Student: The target is a DUF1488 domain-containing protein from the Rhizobium/Agrobacterium group: MALSFPNSSRSYDETHSRIRFLGYDGMFEVRFYVPAEVLTAGLSHWTASESDYLASFDALRSKILDAAKSAYKSRPNRSITLALEHFK

The starting nanobody, numbered sequentially: EVQLVESGGGLVQTGDSLRLSCAASGSIDGATWEAWFRQAPGKQRELVARVNVAGSTYYADFAKVRFTISRDTAKQTVYLQMSSLRPEDTAVYYCAVFGLVYNYWGQGTQVTVSS

Predicted structure:
């Protein structure tokens, strides 16, 4: 089965300081998160807004989706939080 | 590895303008933020300005009116245009590039503003 990302939607979760996006393994929804600190190597907490994090996500989308596919392949789960290790 | 090299610092007088440059010596693909920081003797390093990959900018309060951050993506160079310089702007100015892989910092360029 192949993980797919049929739309480009994503949202910012201010409470947990992370971006959420969805992938699909066939009919099954898989929830992915990218912590804000991963997008900015820890710089972001004092100078960044929601729009800044979303812009970073959009610019890095290809790399983020590749990492999501790899993380899912390594340890399938319905909810996966990406970390810097997934981008190597 | 990427090396960041600042230039354009120097000794100027109150009221002068100065343009700092920061050039990357390698690919900064994957960078999401480019920033300038400064550190005066005996003080903590502080953010001056930053720009994200989409062009959105942020300035510290002391810099809002007098300084402008910009970049030339083709040259992988970020600039800080400083106007109406004051003695309190005297500091070492550092550029930094942040992204998913690592953060990079330059060695710094001295700006000295005499009265």
């Amino acid at each position: 089965m192949a993980l797919s990302f049929p739309n480009s939607s994503r949202s910012y979760d201010e409470t947990h300081s992370r971006i959420r996006f969805l992938g699909y393994d066939g009919m099954f929804e898989v929830r992915f998160y990218v912590p804000a600190e991963v997008l900015t190597a820890g710089l972001s907490h004092w100078t960044a807004s929601e729009s800044d994090y979303l812009a970073s996500f959009d610019a890095l989308r290809s790399k983020i989706l590749d990492a999501a596919k790899s993380a899912y392949k390594s340890r399938p789960n319905r909810s996966i939080t990406l970390a810097l290790e997934h981008f190597k | 590895e990427v090396q960041l090299v600042e230039s354009g610092g120097g000794l100027v007088q109150t009221g002068d303008s100065l343009r700092l440059s920061c050039a990357a010596s390698g690919s900064i693909d994957g960078a999401t933020w480019e920033a300038w920081f400064r550190q005066a003797p005996g003080k903590q390093r502080e953010l001056v300005a930053r720009v994200n990959v989409a062009g959105s900018t942020y300035y510290a309060d002391f810099a809002k009116v007098r300084f402008t951050i910009s970049r030339d993506t083709a040259k992988q160079t970020v600039y800080l245009q400083m106007s109406s310089l004051r003695p309190e702007d005297t500091a070492v100015y550092y550029c930094a590039v942040f992204g998913l892989v690592y953060n990079y910092w330059g060695q710094g360029t001295q700006v000295t503003v005499s009265s």

Tutor: All structures and binding effects here are a model's computed estimates, not measurements.

Student: The binder's Trp33, in CDR1, rests against target Thr40, Ala48 and Asp52. Would Trp33→His change binding?

Tutor: Essentially no, by prediction. The smaller ring meets target Trp46 instead, perhaps an even trade. The starting sequence remains our template.

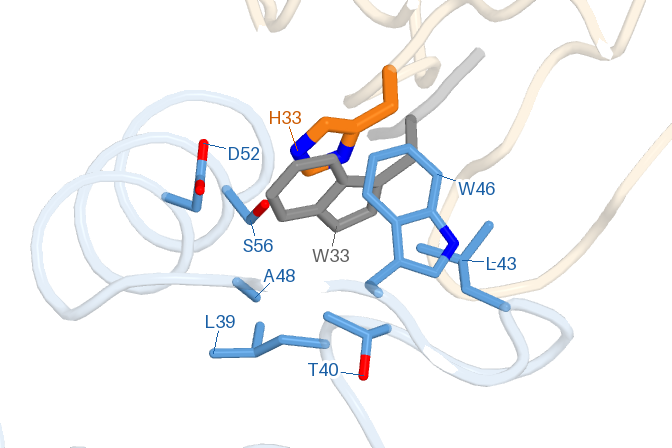
Trp33→His near target Thr40, Trp46 and Asp52, with the old side chain gray, the new orange and target residues blue. The close-ups each come from a single predicted structure, whose polar contacts are dashed; only those that persist from model to model count as bonds in the text.

Student: In CDR2, Arg50 salt-bridges target Asp52 and hydrogen-bonds to Thr47's backbone. Briefly: Arg50→Leu and binding?

Tutor: No real predicted effect. Leucine contacts target Trp46, while binder Tyr58 leaves Thr47 and hydrogen-bonds to Asp52, possibly compensating.

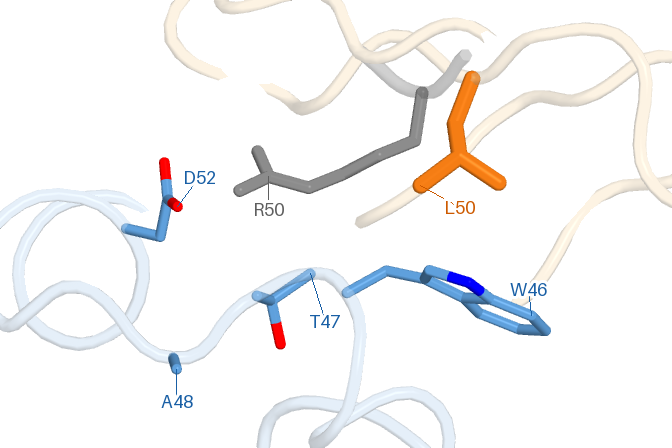
Arg50→Leu near target Trp46, Thr47 and Asp52.

Student: Binder Arg50 and Ser56 bond to target Asp52, Tyr58 touches Thr47, and CDR3's Gly99 grazes Ala41. Would Arg50→Ser, Ser56→Ala, Tyr58→Leu and Gly99→Pro hurt?

Tutor: Yes, they're predicted to hurt, leaving no reliable docking arrangement. Losing several polar partners for Asp52 may matter, but no mutation is isolated.

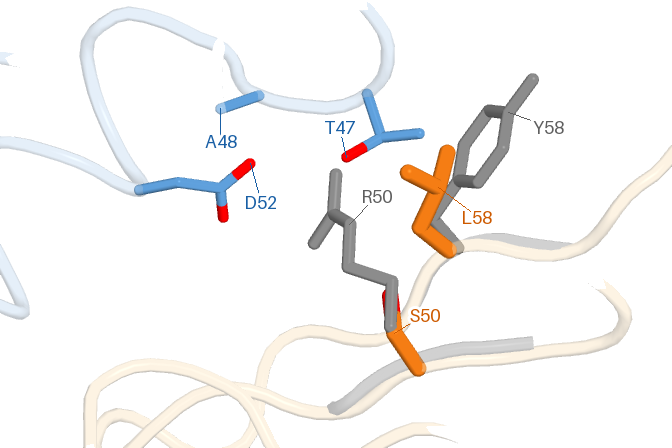
Arg50→Ser and Tyr58→Leu overlaid on the template's pose, near target Thr47 and Asp52.

Student: What's the verdict on Gly99→Leu, at that slight contact with target Ala41?

Tutor: Indifferent: no real computed change. Leucine also only grazes Ala41, and a new hydrogen bond from binder Trp33 to target Leu39's backbone brings no evident benefit.

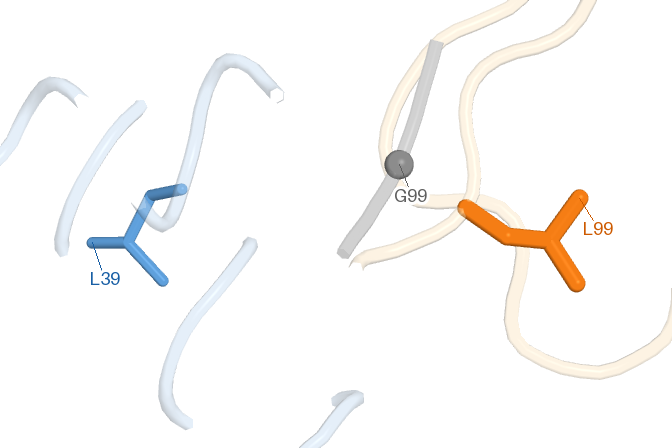
Gly99→Leu near target Leu39.

Student: CDR1's Gly30 brushes target Leu60 and Lys63. Does Gly30→Leu strengthen, weaken or preserve binding?

Tutor: Preserves it, by this estimate. Leucine settles against Leu60, but binder Tyr58 loses target Thr47, perhaps cancelling the gain.

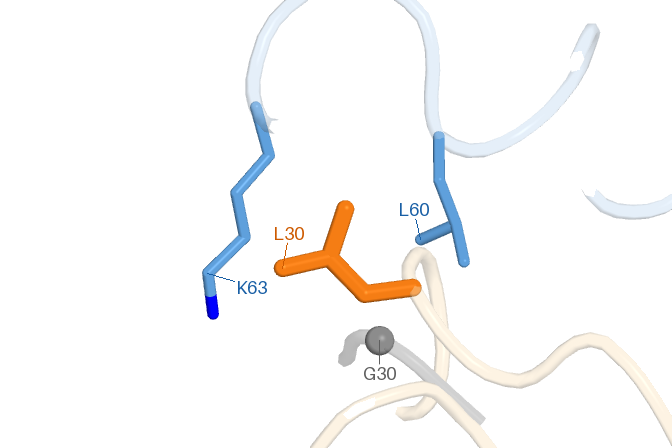
Gly30→Leu near target Leu60 and Lys63.

Student: Gly30 and Trp33 keep their original contacts; in CDR3, Phe98 touches target Leu43 and Tyr102 has no steady partner. Would Gly30→Asp, Trp33→Leu, Phe98→Trp and Tyr102→Leu change binding?

Tutor: Yes, it's predicted to be far stronger, and this becomes the template. Asp30 salt-bridges target Lys63, Leu33 meets Leu43 and Asp52, Trp98 covers Thr40 and Leu43, and Leu102 skims Ala41. Binder Thr32 and Asn103 gain hydrogen bonds to target Ser56 and Ala41's backbone, respectively, though Tyr58 loses Thr47. Charge pairing and broader packing plausibly help, but the credit can't be divided.

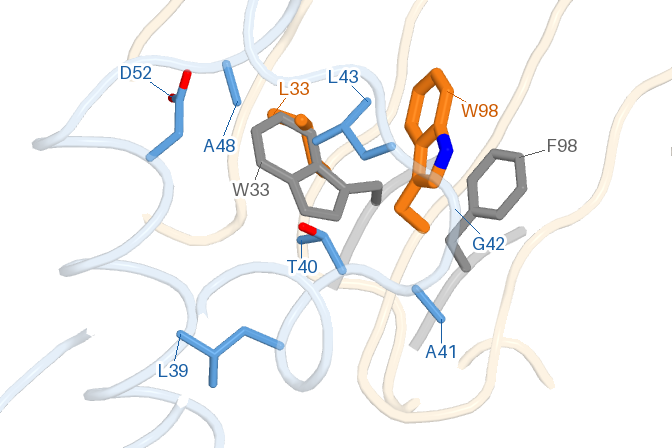
Trp33→Leu and Phe98→Trp near target Thr40, Leu43 and Asp52.

Student: Binder Thr32 contacts target Ser56 and Leu60, Asn52 hydrogen-bonds to Asp52, Ala54 grazes Ala55, and Gly99 skirts Val38 through Ala41. Briefly: Thr32→Tyr, Asn52→Ile, Ala54→Val and Gly99→Asn?

Tutor: They severely impair predicted binding, and no dependable pose emerges. Added bulk and lost hydrogen bonds are both suspects.

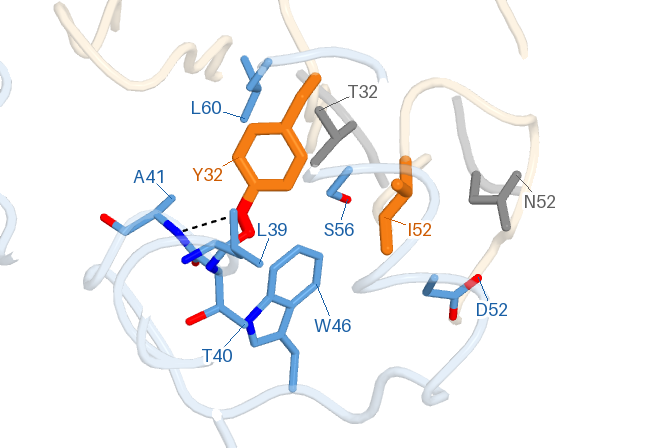
Thr32→Tyr and Asn52→Ile near target Asp52, Ser56 and Leu60.

Student: Would Asn52→Phe alone, replacing that hydrogen-bond partner of target Asp52, hurt?

Tutor: Yes, it's predicted to hurt badly. The ring lies against target Thr40, Ala48 and Asp52, and the binder shifts. Its Asp29 takes over Lys63 from Asp30, and Thr32 trades its bond to target Ser56 for Leu39's backbone. A bulky group unable to donate a hydrogen bond apparently fits poorly here.

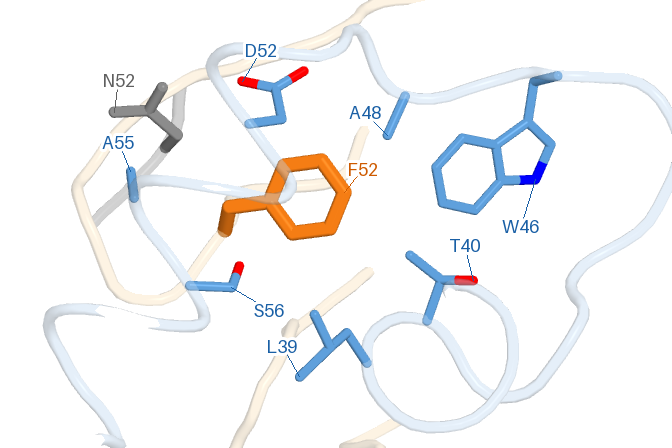
Asn52→Phe near target Thr40, Ala48 and Asp52.

Student: CDR3's Val101 leans on target Leu84. What's the verdict on Val101→Gly?

Tutor: Favorable: stronger predicted binding, so we carry it forward. Glycine only brushes target Val38, Ala41 and Leu84. Contacts don't explain the gain; perhaps flexibility lets the loop settle.

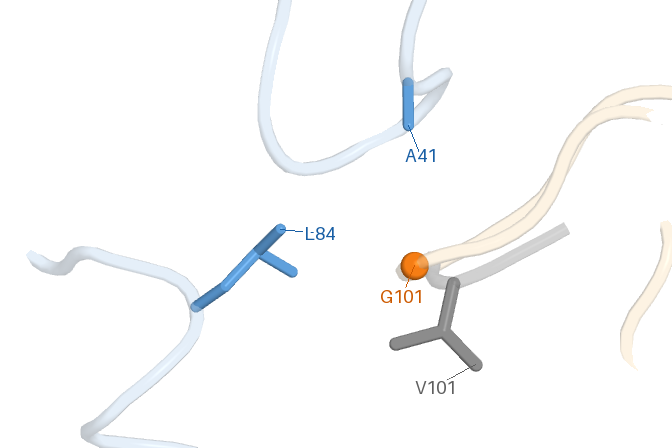
Val101→Gly near target Ala41 and Leu84.

Student: Binder Leu33 touches target Leu43 and Asp52. Leu100, between the lightly touching Gly99 and Gly101, contacts Leu60, Leu84 and Phe87 and bonds backbone-to-backbone with Leu39. Your estimate for Leu33→Arg, Gly99→Met, Leu100→Asp and Gly101→Phe?

Tutor: They weaken binding greatly, by this estimate, with no trustworthy placement. Putting aspartate into a hydrophobic patch is probably costly, though the other mutations may contribute.

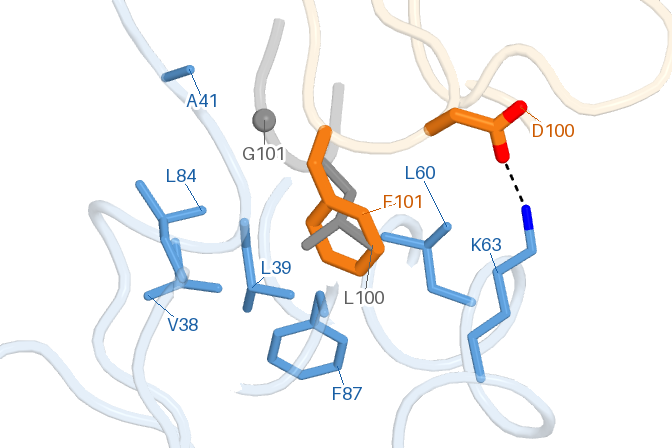
Gly101→Phe and Leu100→Asp near target Leu60, Leu84 and Phe87.

Student: CDR1's Asp29 has no stable target contact. Would Asp29→Ser change binding?

Tutor: Essentially no, the model suggests. Serine finds no partner either, so the position seems peripheral.

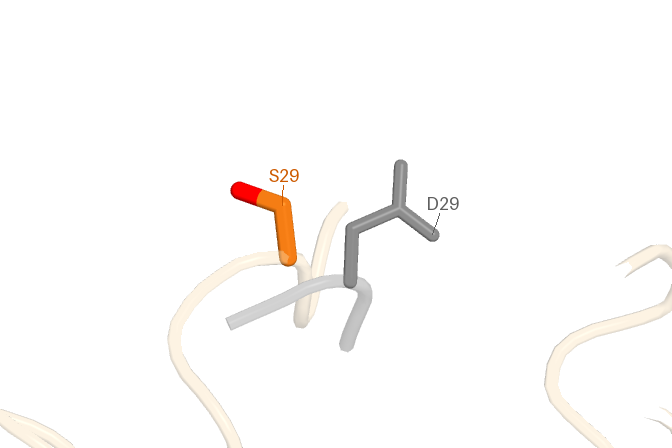
Asp29→Ser, with no target residue close enough to draw.

Student: Binder Val53 contacts target Ala55 and Ala59, Asn103 bonds to Ala41, and Leu33 and Gly99 sit as before. Briefly: Leu33→Arg, Val53→Tyr, Gly99→Val and Asn103→Val?

Tutor: They sharply impair predicted binding, and the docking becomes uncertain. Tyrosine may crowd the helix, or arginine may suit Leu43 poorly; neither is tested alone.

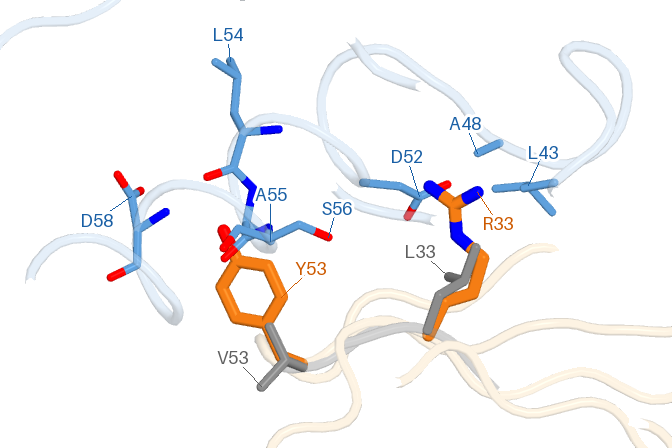
Leu33→Arg and Val53→Tyr overlaid on the template's pose, near target Leu43, Asp52 and Ala55.

Student: Gly99 skirts target Val38 through Ala41. Would Gly99→Glu hurt?

Tutor: Yes, it's predicted to hurt. Glutamate retains only a faint contact with target Leu39. Leucine was tolerated on the earlier template, so charge may matter more than size.

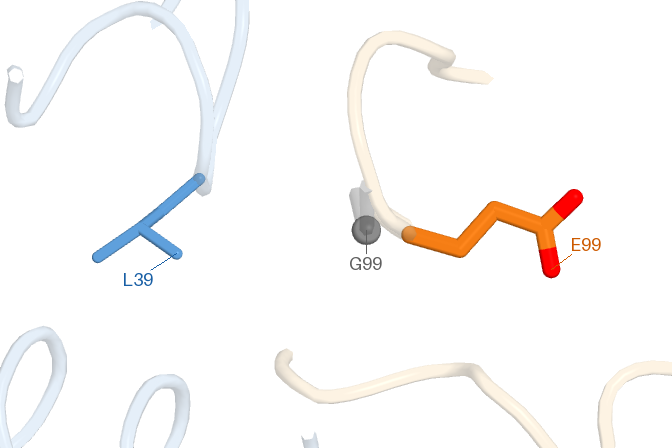
Gly99→Glu near target Leu39.

Student: Binder Arg50 and Asn52 hold target Asp52, Ala54 grazes Ala55, and Leu100 occupies the hydrophobic patch. What's the verdict on Arg50→Leu, Asn52→Tyr, Ala54→Gly and Leu100→Ile?

Tutor: Unfavorable: much weaker predicted binding. The pose moves. Leu50 touches target Trp46, Tyr52 bonds to Trp46's backbone, and Ile100 stays in the patch without the backbone bond to Leu39. Asp52 loses both polar partners, a plausible cause given Asn52→Phe.

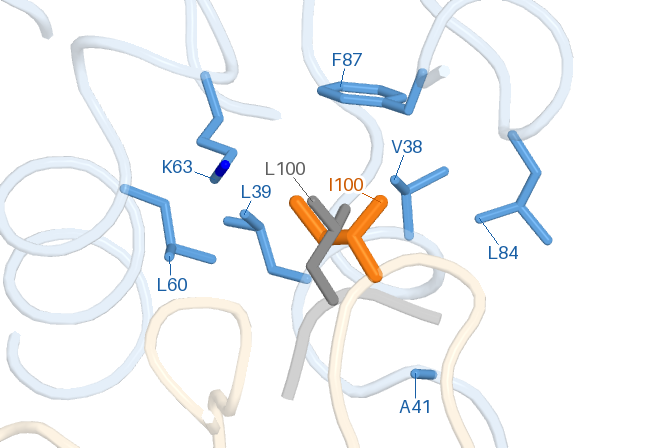
Leu100→Ile near target Leu39, Leu60 and Phe87.

Student: Binder Thr32 hydrogen-bonds to target Ser56 and touches Leu60. Does Thr32→Val strengthen, weaken or preserve binding?

Tutor: Preserves it, by this estimate. Similarly shaped valine still touches both, though binder Leu100 loses Leu60. The hydroxyl seems dispensable, but the template keeps threonine.

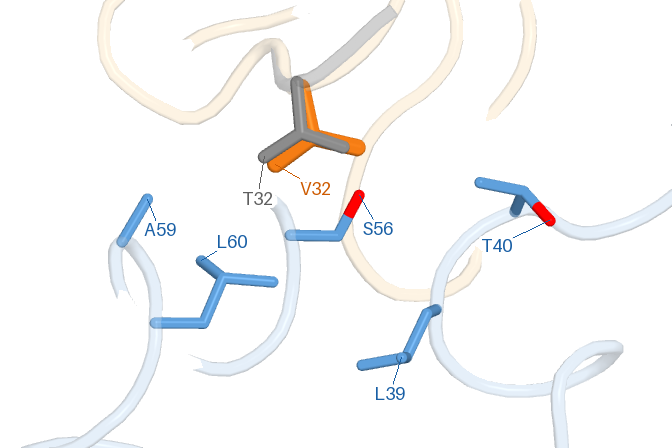
Thr32→Val near target Ser56 and Leu60.

Student: CDR3's Asn103 rests on target Ala41 and hydrogen-bonds to its backbone. Would Asn103→Ser change binding?

Tutor: Yes, it's predicted to be stronger, making this the template. Serine loses the bond and just skims Ala41, so the contacts offer no clear explanation.

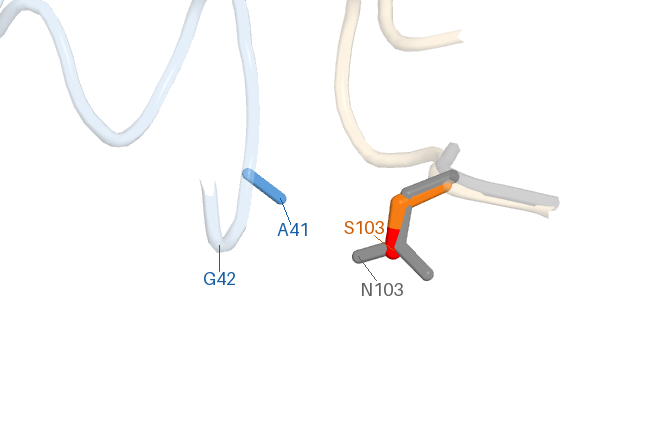
Asn103→Ser near target Ala41 and Gly42.

Student: Binder Asn52 still hydrogen-bonds to target Asp52. Briefly: Asn52→Asp and binding?

Tutor: It greatly impairs predicted binding. The shape is nearly identical, but two negative charges now sit together. Like phenylalanine, aspartate lacks a side-chain donor, which suggests the amide matters.

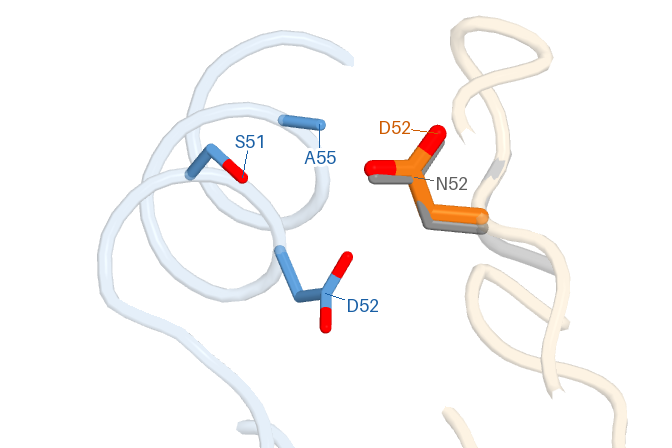
Asn52→Asp near target Ser51, Asp52 and Ala55.

Student: Binder Arg50 holds target Thr47 and Asp52; Leu100 contacts Val38, Leu39, Leu60 and Phe87; Gly99 and Leu102 graze Ala41. Would Arg50→Lys, Gly99→Ser, Leu100→Pro and Leu102→Tyr hurt?

Tutor: Yes, they're predicted to hurt considerably. Lysine keeps both polar interactions and Ser99 and Tyr102 remain marginal, but Pro100 touches only target Leu60, and binder Leu33 loses Asp52. Proline has no backbone NH to donate, making it the leading, though unisolated, suspect.

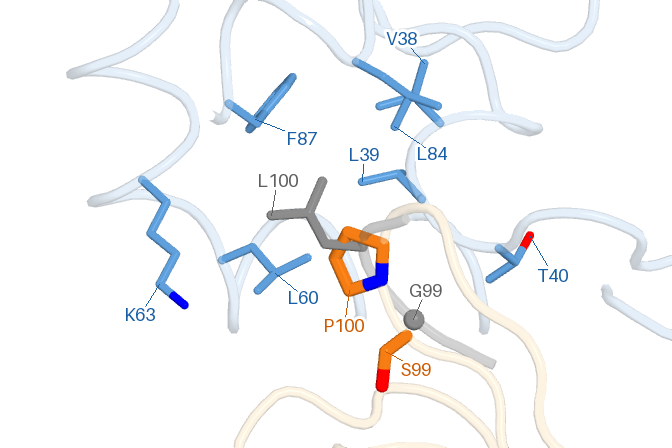
Leu100→Pro and Gly99→Ser near target Val38, Leu39 and Leu60.

Student: Which design is best overall, and what does this target want?

Tutor: The template carrying Gly30→Asp, Trp33→Leu, Phe98→Trp, Val101→Gly, Tyr102→Leu and Asn103→Ser. It has a confidently modelled interface and is predicted to bind far better than the start: EVQLVESGGGLVQTGDSLRLSCAASGSIDDATLEAWFRQAPGKQRELVARVNVAGSTYYADFAKVRFTISRDTAKQTVYLQMSSLRPEDTAVYYCAVWGLGLSYWGQGTQVTVSS

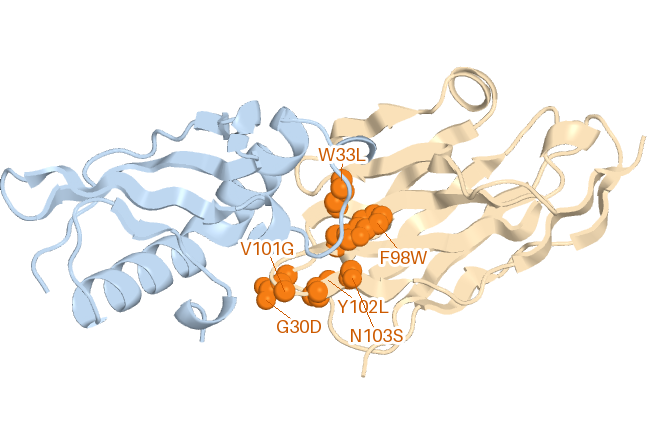
The final complex, target pale blue and binder pale orange, with mutated side chains as orange spheres.

Tutor: The predictions favor a compact hydrogen-bond donor, asparagine, at binder position 52, facing target Asp52. Arg50 supports it, though that salt bridge was replaceable in the starting design.

They also favor hydrophobic Leu100 against target Val38, Leu60 and Phe87, with its backbone bonded to Leu39. Small residues suit binder positions 101 and 103, and in the final model Gly101 bonds backbone-to-backbone with target Val38.

Along the target's helix, threonine or valine serves at binder position 32, while Val53 covers Ala55 and Ala59. Acidic Asp30 opposite target Lys63, and nonpolar Leu33 and Trp98 around Leu43, are favored as a group with Leu102.

Avoid an acid or an aromatic ring at binder position 52, and glutamate at 99. Arginine at 33 and aspartate or proline at 100 also look risky, though that evidence comes only from combined mutations.